Designing an antibody Fv against a TscA antitoxin

A tryptophan on a helix, with a glutamate one turn away, is the landmark of this site on a TscA family type II antitoxin from Mammaliicoccus. The site also takes in the N-terminal helix and nearby strands. All structures and effects on binding here are computed estimates that no experiment has tested.

The target sequence, possibly one domain of the protein: MNKEQLETLNVIAYTLNMNSNDKSEVYDFSIMEDGKINHYKINREEHLNHVIDWAVQELSNNFDLGGEEKC

The starting antibody: VH: DVQLQESGPGLVKPSQSLSLTCTVTGYSKTIRYFYNWIRQFPGNKLEWMGYIDDDGTTIYNPSLKSRISITRDTSKNQFFLQLNSVTTEDTATYYCAILKLVTSYWGQGTLVTVSA VL: DIVLTQSPTIMSVSPGEKVTLTCSASSSVAWYGLYWYQQKPGSSPKVWIYSAPFLASGVPARFSGSGSGTSYSLTISSMEAEDAASYFCLQIFNTPYTFGGGTKLELK

Co-folded model of the target and the binder:
């Protein structure tokens, strides 16, 4: 595993760990809709789902995972 | 060790199209790349123009949407910028870049001047 | 669009002093999508701090990054001459990707 791949894993692991330890009940979420950024308050379950989706996407972009499945 | 190099004309007249080429070397076939065009205006303000990915999907900055086209020739490891109907406000240094989670690769930049 | 605001435009700092550069976002971004770039005259921008607080390869340990949500900072514990450059924040959290206006850091 090259240095860039290791650093990628470190950032993903760091992000997952920080979010696992953060026990907030309300989170900010922003998304592009119709050319505008809209802001929402979301609960912890919704927030963690977004973090997991992001982590899977970054793994898929930087590693050969043997197939690209969308849940 | 990914390397990028911009090429194209340095002078373009108003109302014409600006066309640039980026040549990419050293990429890995097992990694998905996003190929970006970024420009830096006089006064150093940076603007992301858009990208094309390895699947050919494009995302453009809405500020440029009607004027910009990004395309790719995978057989030559090149991707291209076309900016239509330019004005003097499009004078900038144009960079091609690959932006990744933990690093980025940039070309040296090419100055394009839009002048009558 | 997420607007990133960096102020002041120019900062002059004496050797050995602590430097803090700030980047304020118009809406919340996640730290993994917030980057700092260093640019010296005549060169392309270089990633300096990625996904705060991680230092890019070759960046001196006197640099650090921090922040979350709408407020991010780059800190130099002790200013050195080679640190004089322009510093830009960038978000790649949402398209369009946007840069801050930059802070030019000068050696006094």
């Amino acid at each position: 595993m090259n240095k860039e791949q290791l650093e990628t894993l470190n950032v993903i692991a760091y992000t997952l760990n920080m979010n696992s330890n953060d026990k907030s009940e309300v989170y900010d979420f922003s998304i592009m809709e119709d050319g505008k950024i809209n802001h929402y308050k979301i609960n912890r379950e919704e927030h963690l789902n977004h973090v997991i989706d992001w982590a899977v996407q970054e793994l898929s972009n930087n590693f050969d995972l043997g197939g690209e499945e969308k849940c | 060790d990914v390397q990028l190099q911009e090429s194209g004309p340095g002078l373009v007249k108003p109302s014409q199209s600006l066309s640039l080429t980026c040549t990419v070397t050293g990429y890995s076939k097992t990694i998905r790349y996003f190929y970006n065009w970024i420009r830096q205006f006089p006064g150093n303000k940076l603007e992301w123009m858009g990208y094309i990915d390895d699947d050919g999907t494009t995302i453009y900055n809405p500020s440029l949407k009607s004027r910009i086209s990004i395309t790719r020739d995978t057989s030559k490891n090149q991707f291209f910028l076309q900016l239509n109907s330019v004005t003097t406000e499009d004078t900038a240094t144009y960079y091609c870049a690959i932006l990744k989670l933990v690093t980025s690769y940039w070309g040296q930049g090419t100055l394009v001047t839009v002048s009558a | 669009d997420i607007v990133l605001t960096q102020s002041p435009t120019i900062m002059s700092v004496s050797p050995g002093e602590k430097v803090t550069l700030t980047c304020s976002a118009s809406s919340s971004v996640a730290w993994y999508g917030l980057y700092w770039y260093q640019q010296k005259p005549g060169s392309s921008p270089k990633v300096w701090i990625y996904s705060a607080p991680f230092l890019a390869s070759g960046v001196p340990a006197r640099f650090s990054g921090s922040g979350s949500g709408t407020s991010y900072s780059l800190t130099i514990s002790s200013m050195e001459a080679e640190d004089a450059a322009s510093y830009f924040c960038l978000q790649i959290f949402n398209t369009p990707y946007t840069f801050g206006g930059g802070t030019k850091l000068e050696l006094k």

H: and L: mark the antibody's heavy and light chains, and residues without a prefix belong to the target. Numbering is sequential along each chain. Each step edits the current lead, initially the starting antibody, and is compared with it.

What happens with H:Arg32Val, H:Lys100Gln and L:Tyr32Phe? H:Arg32 makes a backbone hydrogen bond with Asn61, H:Lys100 forms a salt bridge with Glu4 and a hydrogen bond with Asn62, and L:Tyr32 rests on Trp54.

Result: Predicted binding is much weaker, and the antibody cannot be placed reliably. Glutamine cannot form the salt bridge, a plausible cost, though the other edits may contribute.

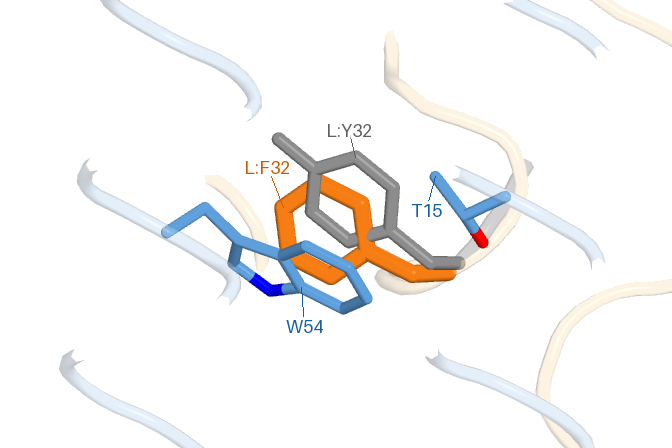
L:Tyr32Phe near Thr15 and Trp54, laid onto the earlier design's pose, with the old side chain gray, the new one orange and target residues blue. Only one of the repeated predictions is pictured each time, with dashes for its possible hydrogen bonds; the text goes by what most predictions agree on, which may be fewer bonds.

How do H:Leu101Asp, L:Ser27Asp and L:Thr95Val fare? H:Leu101, in CDR-H3, nestles against Val11, Trp54 and Glu58. L:Ser27 meets His39, and L:Thr95 grazes Met32.

Result: The set is predicted to be severely damaging, with no dependable binding geometry. Aspartate would put a negative charge against greasy side chains and beside Glu58, a likely mismatch.

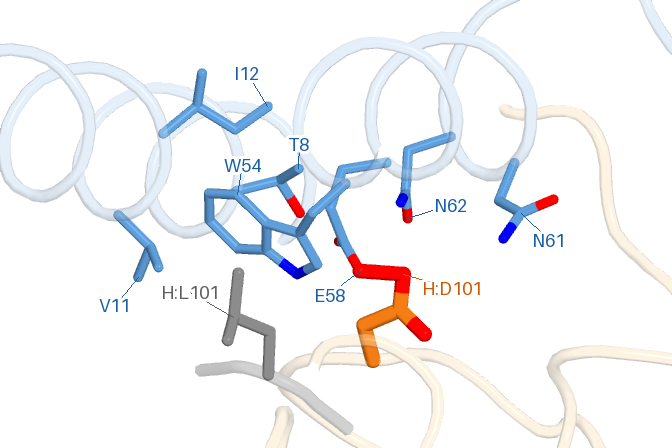
H:Leu101Asp with Val11, Trp54, Glu58 and their neighbors.

What about H:Leu101Val, L:Ser28Trp and L:Phe54Asp? H:Leu101 spans Val11, Trp54 and Glu58, L:Ser28 touches Asp28, and L:Phe54 in CDR-L2 covers Val11 and Tyr14.

Result: This variant scores far below the current lead, and its placement is uncertain. A shorter valine and a charged aspartate may both strip nonpolar cover from Val11.

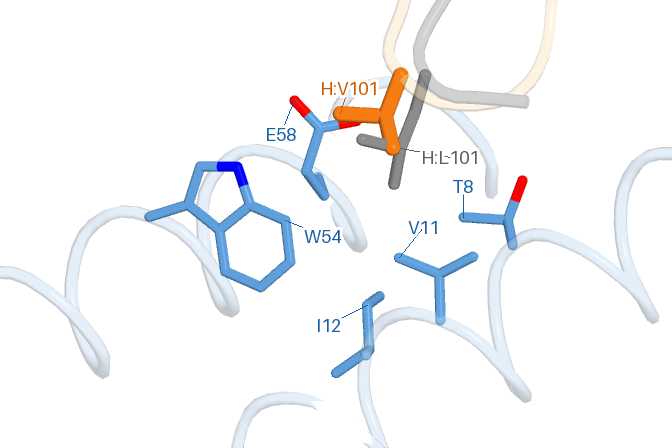
H:Leu101Val among Thr8, Val11, Ile12, Trp54 and Glu58.

What do L:Trp31Phe and L:Asn94Leu do? L:Trp31 in CDR-L1 leans on Thr15, while L:Asn94 in CDR-L3 hydrogen-bonds to the backbone of Ser30.

Result: The pair is predicted to be advantageous and becomes the current lead. L:Phe31 lies against Tyr14, Thr15 and Met18, so the smaller ring may fit this helix face better. L:Leu94 trades the hydrogen bond for packing on Ser30 and Ile37, and H:Val102 loses touch with Glu4. Either edit could account for the gain.

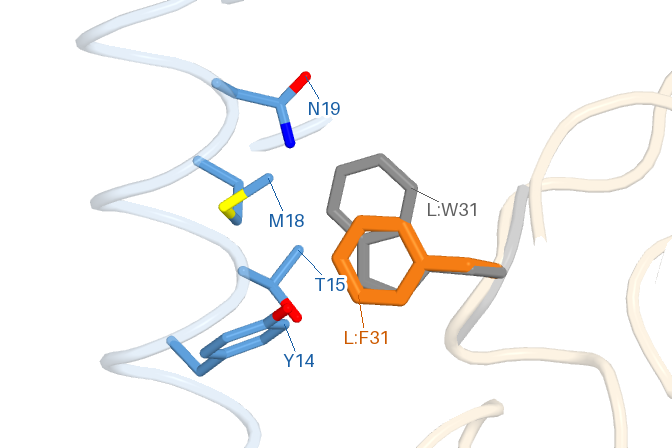
L:Trp31Phe beside Tyr14, Thr15, Met18 and Asn19.

Where do H:Tyr105Arg, L:Phe31Tyr and L:Tyr50Trp take the design? H:Tyr105 hydrogen-bonds to Glu4, L:Phe31 contacts Tyr14, Thr15 and Met18, and the framework residue L:Tyr50 sits against Val11.

Result: Predicted binding falls sharply, and no credible complex emerges. Both light-chain edits add bulk against the N-terminal helix and may crowd it, but the cause is unresolved.

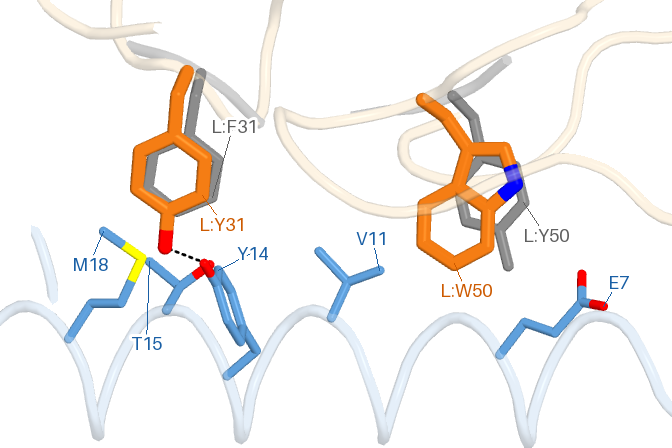
L:Phe31Tyr and L:Tyr50Trp along Glu7, Val11, Tyr14, Thr15 and Met18.

What follows from H:Leu101Arg and H:Val102Leu? These CDR-H3 neighbors touch Val11, Trp54 and Glu58, and Glu7 and Thr8, respectively.

Result: The variant scores far below the current lead and has no trustworthy pose. Arginine could pair with Glu58, but its charged tip probably suits Val11 poorly, and leucine may be too large for the neighboring spot.

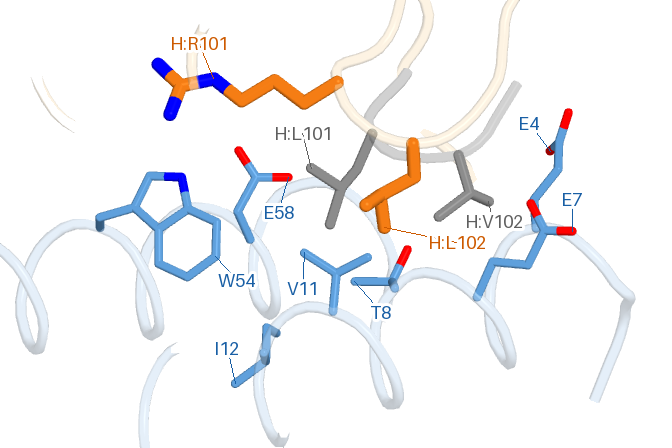
H:Leu101Arg and H:Val102Leu with Glu7, Thr8, Val11, Trp54 and Glu58.

How does the design respond to H:Ile31Met, H:Leu101Val and L:Tyr32Lys? H:Ile31 touches Asn62, H:Leu101 contacts Val11, Trp54 and Glu58, and L:Tyr32 lies on Thr15 and Trp54.

Result: Together they are predicted to be very damaging, leaving the binding mode undetermined. Shortening the leucine and removing the tyrosine ring may both loosen the packing around Trp54.

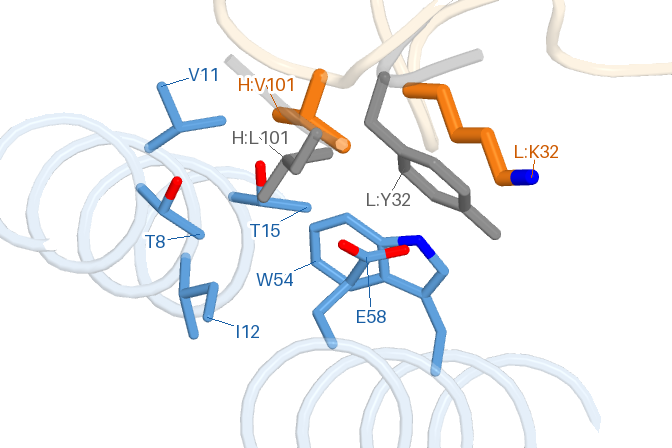
H:Leu101Val and L:Tyr32Lys around Val11, Thr15, Trp54 and Glu58.

What comes of H:Phe34Tyr, L:Leu34Phe and L:Leu94His? H:Phe34 brushes Asn61, L:Leu34 has no lasting target contact, and L:Leu94 packs against Ser30 and Ile37.

Result: Predicted binding is stronger, and all three edits enter the current lead. L:His94 packs against Ser30 and hydrogen-bonds to it, including its backbone, which suggests that a polar ring suits this strand. H:Tyr34 only skims Gln57 and Asn61, and L:Phe34 still lacks a consistent contact, though indirect contributions are possible.

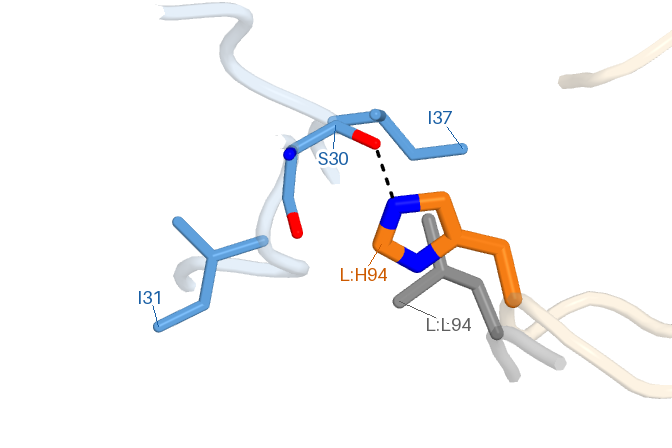
L:Leu94His next to Ser30, Ile31 and Ile37.

What is the effect of H:Ile31Val, H:Leu101Arg and L:Phe31Ile? H:Ile31 meets Asn62, H:Leu101 sits against Val11, Trp54 and Glu58, and L:Phe31 lies across Tyr14, Thr15 and Met18.

Result: Much weaker binding is predicted, without a reliable docked arrangement. A charge again replaces the leucine, and branched isoleucine may cover the helix less well than a flat ring.

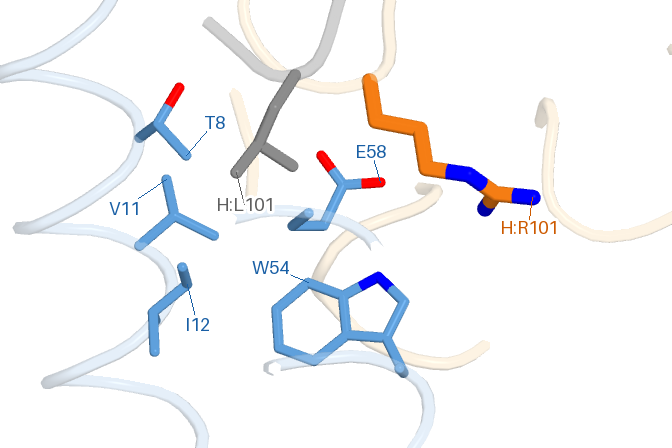
H:Leu101Arg facing Thr8, Val11, Ile12, Trp54 and Glu58.

How do H:Lys100Arg, L:Gly33Tyr and L:Phe93Tyr play out? H:Lys100 engages Glu4 and Asn62, while neither L:Gly33 nor L:Phe93 keeps a regular target contact.

Result: This variant scores above the current lead and replaces it. H:Arg100 preserves the salt bridge and hydrogen bond. L:Tyr33 packs on Trp54 and hydrogen-bonds to Trp54 and Glu58, and L:Tyr93 hydrogen-bonds to Ser30. Elsewhere, H:Val102 gains Val11 and L:Phe54 gains Asn10, while H:Ile31 leaves Asn62 and L:Phe31 leaves Met18. The tyrosines probably help by reaching polar partners from previously idle positions, though no edit is tested alone.

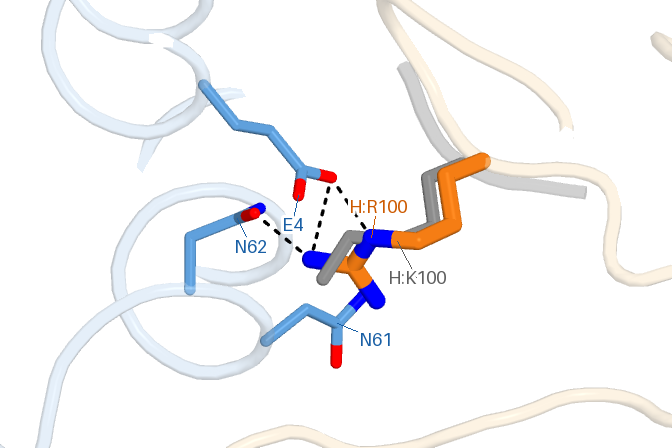
H:Lys100Arg with Glu4, Asn61 and Asn62.

What changes with H:Thr103His, L:Tyr32Leu and L:Pro53Tyr? H:Thr103 rests against Glu4, L:Tyr32 against Thr15 and Trp54, and L:Pro53 against Tyr14.

Result: The combination is predicted to be highly damaging. Each new residue keeps its partners, and H:His103 adds a hydrogen bond to Glu7. However, H:Leu101 loses Trp54, L:Ser51 loses Val11, and L:Phe31 swaps Thr15 for Met18, so the new shapes may disturb the surrounding fit.

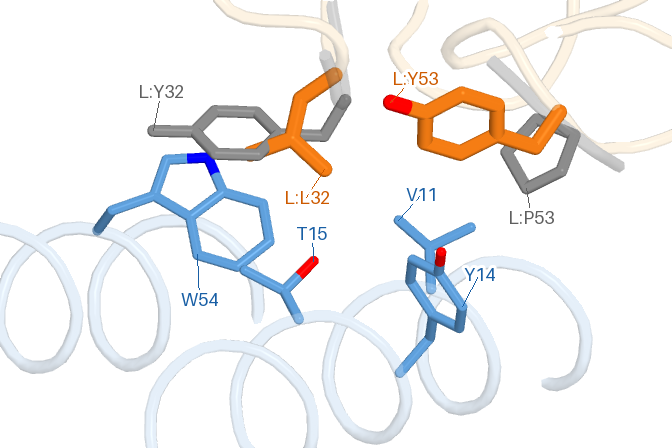
L:Tyr32Leu and L:Pro53Tyr near Val11, Tyr14, Thr15 and Trp54.

What do H:Thr103Ser and L:His94Asn bring? H:Thr103 packs against Glu4. L:His94 hydrogen-bonds to Ser30 and by now also touches Ile31, Met32 and Ile37.

Result: Predicted binding is weaker. H:Ser103 forms a hydrogen bond with Glu4, but L:Asn94 hardly reaches the strand residues, and L:Tyr93 loses its bond to Ser30. The loosened hold of CDR-L3 is the likelier cause.

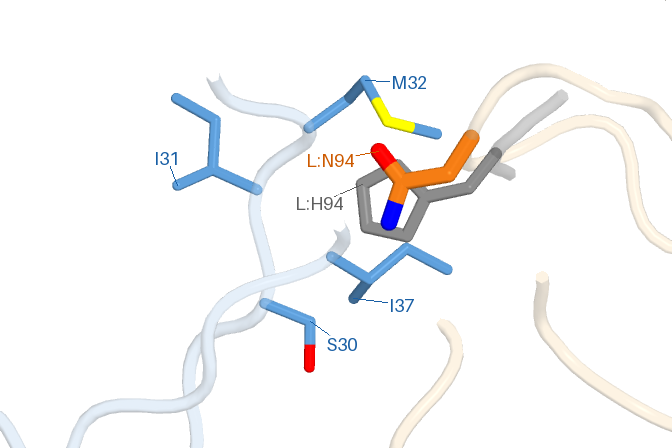
L:His94Asn beside Ser30, Ile31, Met32 and Ile37.

What if leucine and phenylalanine trade places, in H:Leu101Phe and L:Phe54Leu? H:Leu101 contacts Val11, Trp54 and Glu58, and L:Phe54 covers Asn10, Val11 and Tyr14.

Result: The exchange scores far below the current lead. H:Phe101 adds Thr8 and Ile12 to its partners, and CDR-H1 picks up Gln5. Meanwhile L:Leu54 misses Asn10, L:Phe31 loses Tyr14, L:Ser51 loses Val11 and H:Val102 loses Glu4. The larger ring may nudge the helix away from the light chain, or the smaller L:Leu54 may cover it less well.

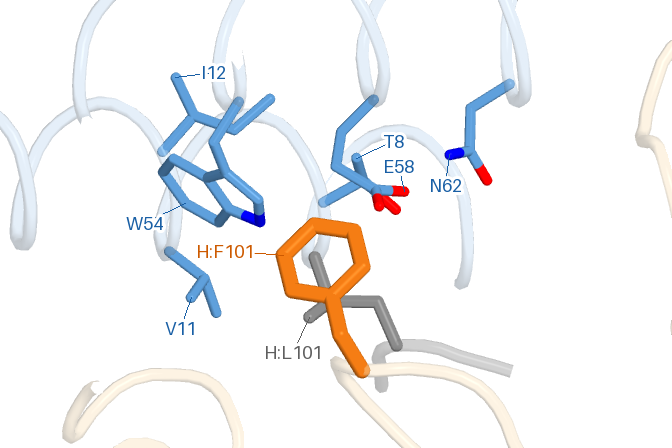
H:Leu101Phe among Thr8, Val11, Ile12, Trp54, Glu58 and Asn62.

How do H:Leu101Arg, L:Ser51Val and L:Phe54Leu work together? All three original residues touch Val11, with H:Leu101 also meeting Trp54 and Glu58, and L:Phe54 meeting Asn10 and Tyr14.

Result: Binding is predicted to be far weaker. H:Arg101 forms a salt bridge with Glu58 but gives up Val11 and Trp54, and L:Tyr33 loses its hydrogen bonds to Trp54 and Glu58. L:Val51 adds Tyr14, while L:Leu54 drops Asn10. The salt bridge seems a poor trade for the packing and bonds it displaces.

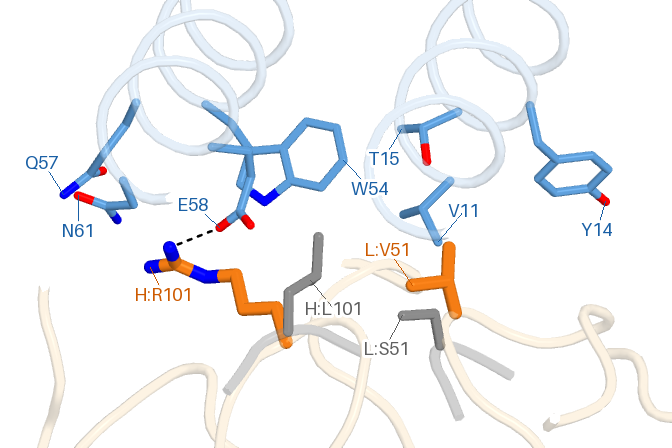
H:Leu101Arg and L:Ser51Val with Val11, Tyr14, Trp54 and Glu58.

What about H:Lys29Gln, L:Phe31Leu and L:Ser57Phe? H:Lys29 has no persistent target contact, L:Phe31 lies on Tyr14 and Thr15, and L:Ser57 hydrogen-bonds to Lys3.

Result: These edits are predicted to be strongly damaging. H:Gln29 remains uninvolved, L:Leu31 touches only Met18, and L:Phe57 packs on Lys3 without the bond. L:Ser28 and L:Tyr50 gain hydrogen bonds, but L:Tyr93 loses its bond to Ser30 and L:His94 its packing there. Losing the ring against Tyr14 and Thr15 may unsettle the light chain.

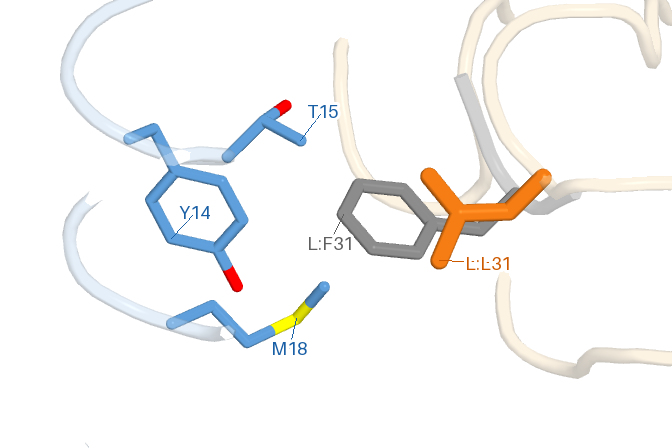
L:Phe31Leu near Tyr14, Thr15 and Met18.

What happens with H:Arg100Ser, L:Pro53Ser and L:Tyr93Ile? H:Arg100 links Glu4 and Asn62, L:Pro53 touches Tyr14, and L:Tyr93 hydrogen-bonds to Ser30.

Result: The design scores far below the current lead, and the antibody shifts on the target. H:Ser100 and L:Ile93 hold no stable contacts, and L:Ser53 just grazes Tyr14. H:Val102 also loses Val11, and H:Thr103 loses Glu4. Serine lacks both the reach and the charge to engage Glu4, which probably contributes.

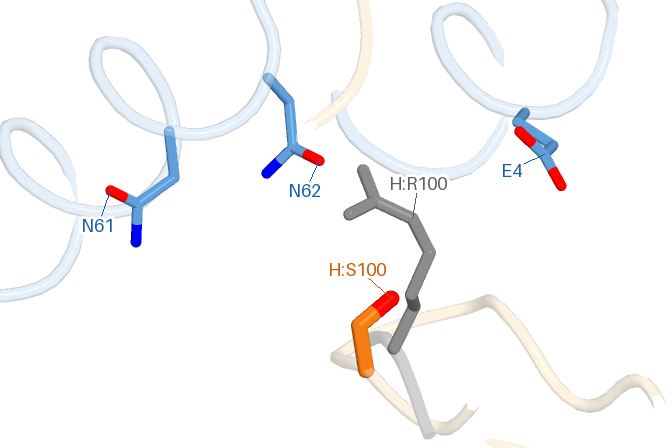
H:Arg100Ser with Glu4, Asn61 and Asn62.

How do L:Tyr33Glu, L:Ser51Asn and L:Thr95His fare? L:Tyr33 packs on Trp54 and hydrogen-bonds to it and Glu58, L:Ser51 touches Val11, and L:Thr95 skims Met32.

Result: Predicted binding is much weaker. L:Glu33 still touches Trp54 but makes neither hydrogen bond, and its charge may repel Glu58. L:Asn51 adds a bond to Thr15, and L:His95 stays marginal. Among other changes, H:Arg100 and H:Thr103 stop packing on Glu4.

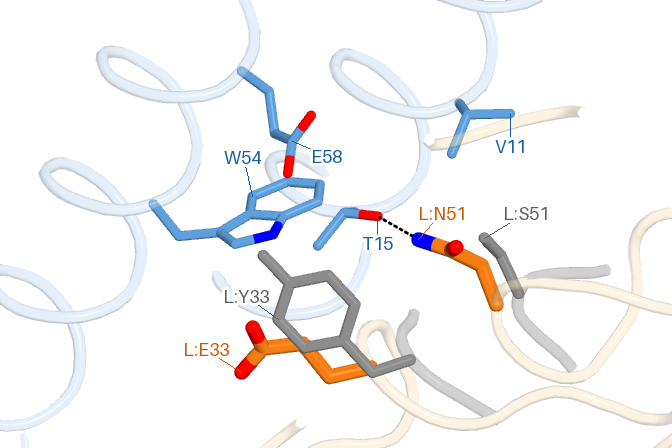
L:Tyr33Glu and L:Ser51Asn around Val11, Thr15, Trp54 and Glu58.

The best design is the lead from step 10, with a confidently modeled interface and far stronger predicted binding than the start. It carries H:Phe34Tyr, H:Lys100Arg, L:Trp31Phe, L:Gly33Tyr, L:Leu34Phe, L:Phe93Tyr and L:Asn94His.

Its sequences are: VH: DVQLQESGPGLVKPSQSLSLTCTVTGYSKTIRYYYNWIRQFPGNKLEWMGYIDDDGTTIYNPSLKSRISITRDTSKNQFFLQLNSVTTEDTATYYCAILRLVTSYWGQGTLVTVSA VL: DIVLTQSPTIMSVSPGEKVTLTCSASSSVAFYYFYWYQQKPGSSPKVWIYSAPFLASGVPARFSGSGSGTSYSLTISSMEAEDAASYFCLQIYHTPYTFGGGTKLELK

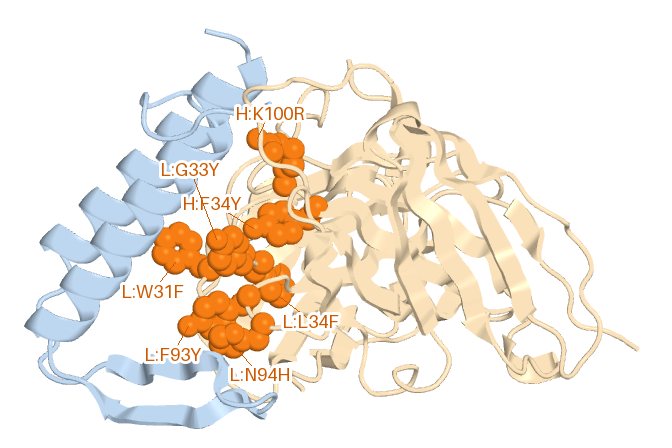
The whole final complex, with the target pale blue, the antibody pale orange and side chains that differ from the start as orange spheres.

What does this target want from a binder? The predictions favor a medium-sized nonpolar side chain, H:Leu101, against Val11, Trp54 and Glu58, with H:Val102 on the N-terminal helix beside it. They favor a long, positively charged residue at H:100 to reach Glu4 and Asn62, and tyrosines at L:32 and L:33 around Trp54, the latter also bonding to Glu58. Phenylalanines at L:31 and L:54 suit the helix face around Tyr14, while the polar rings of L:Tyr93 and L:His94 suit Ser30.

The predictions disfavor charged, smaller or larger replacements for H:Leu101, a neutral residue at H:100, an acid at L:33, and giving up the rings at L:31, L:32, L:54 or L:94. Since every step combines edits, these preferences are inferences from groups of changes. Across them, a new hydrogen bond or salt bridge is not predicted to pay when it comes with the loss of established packing.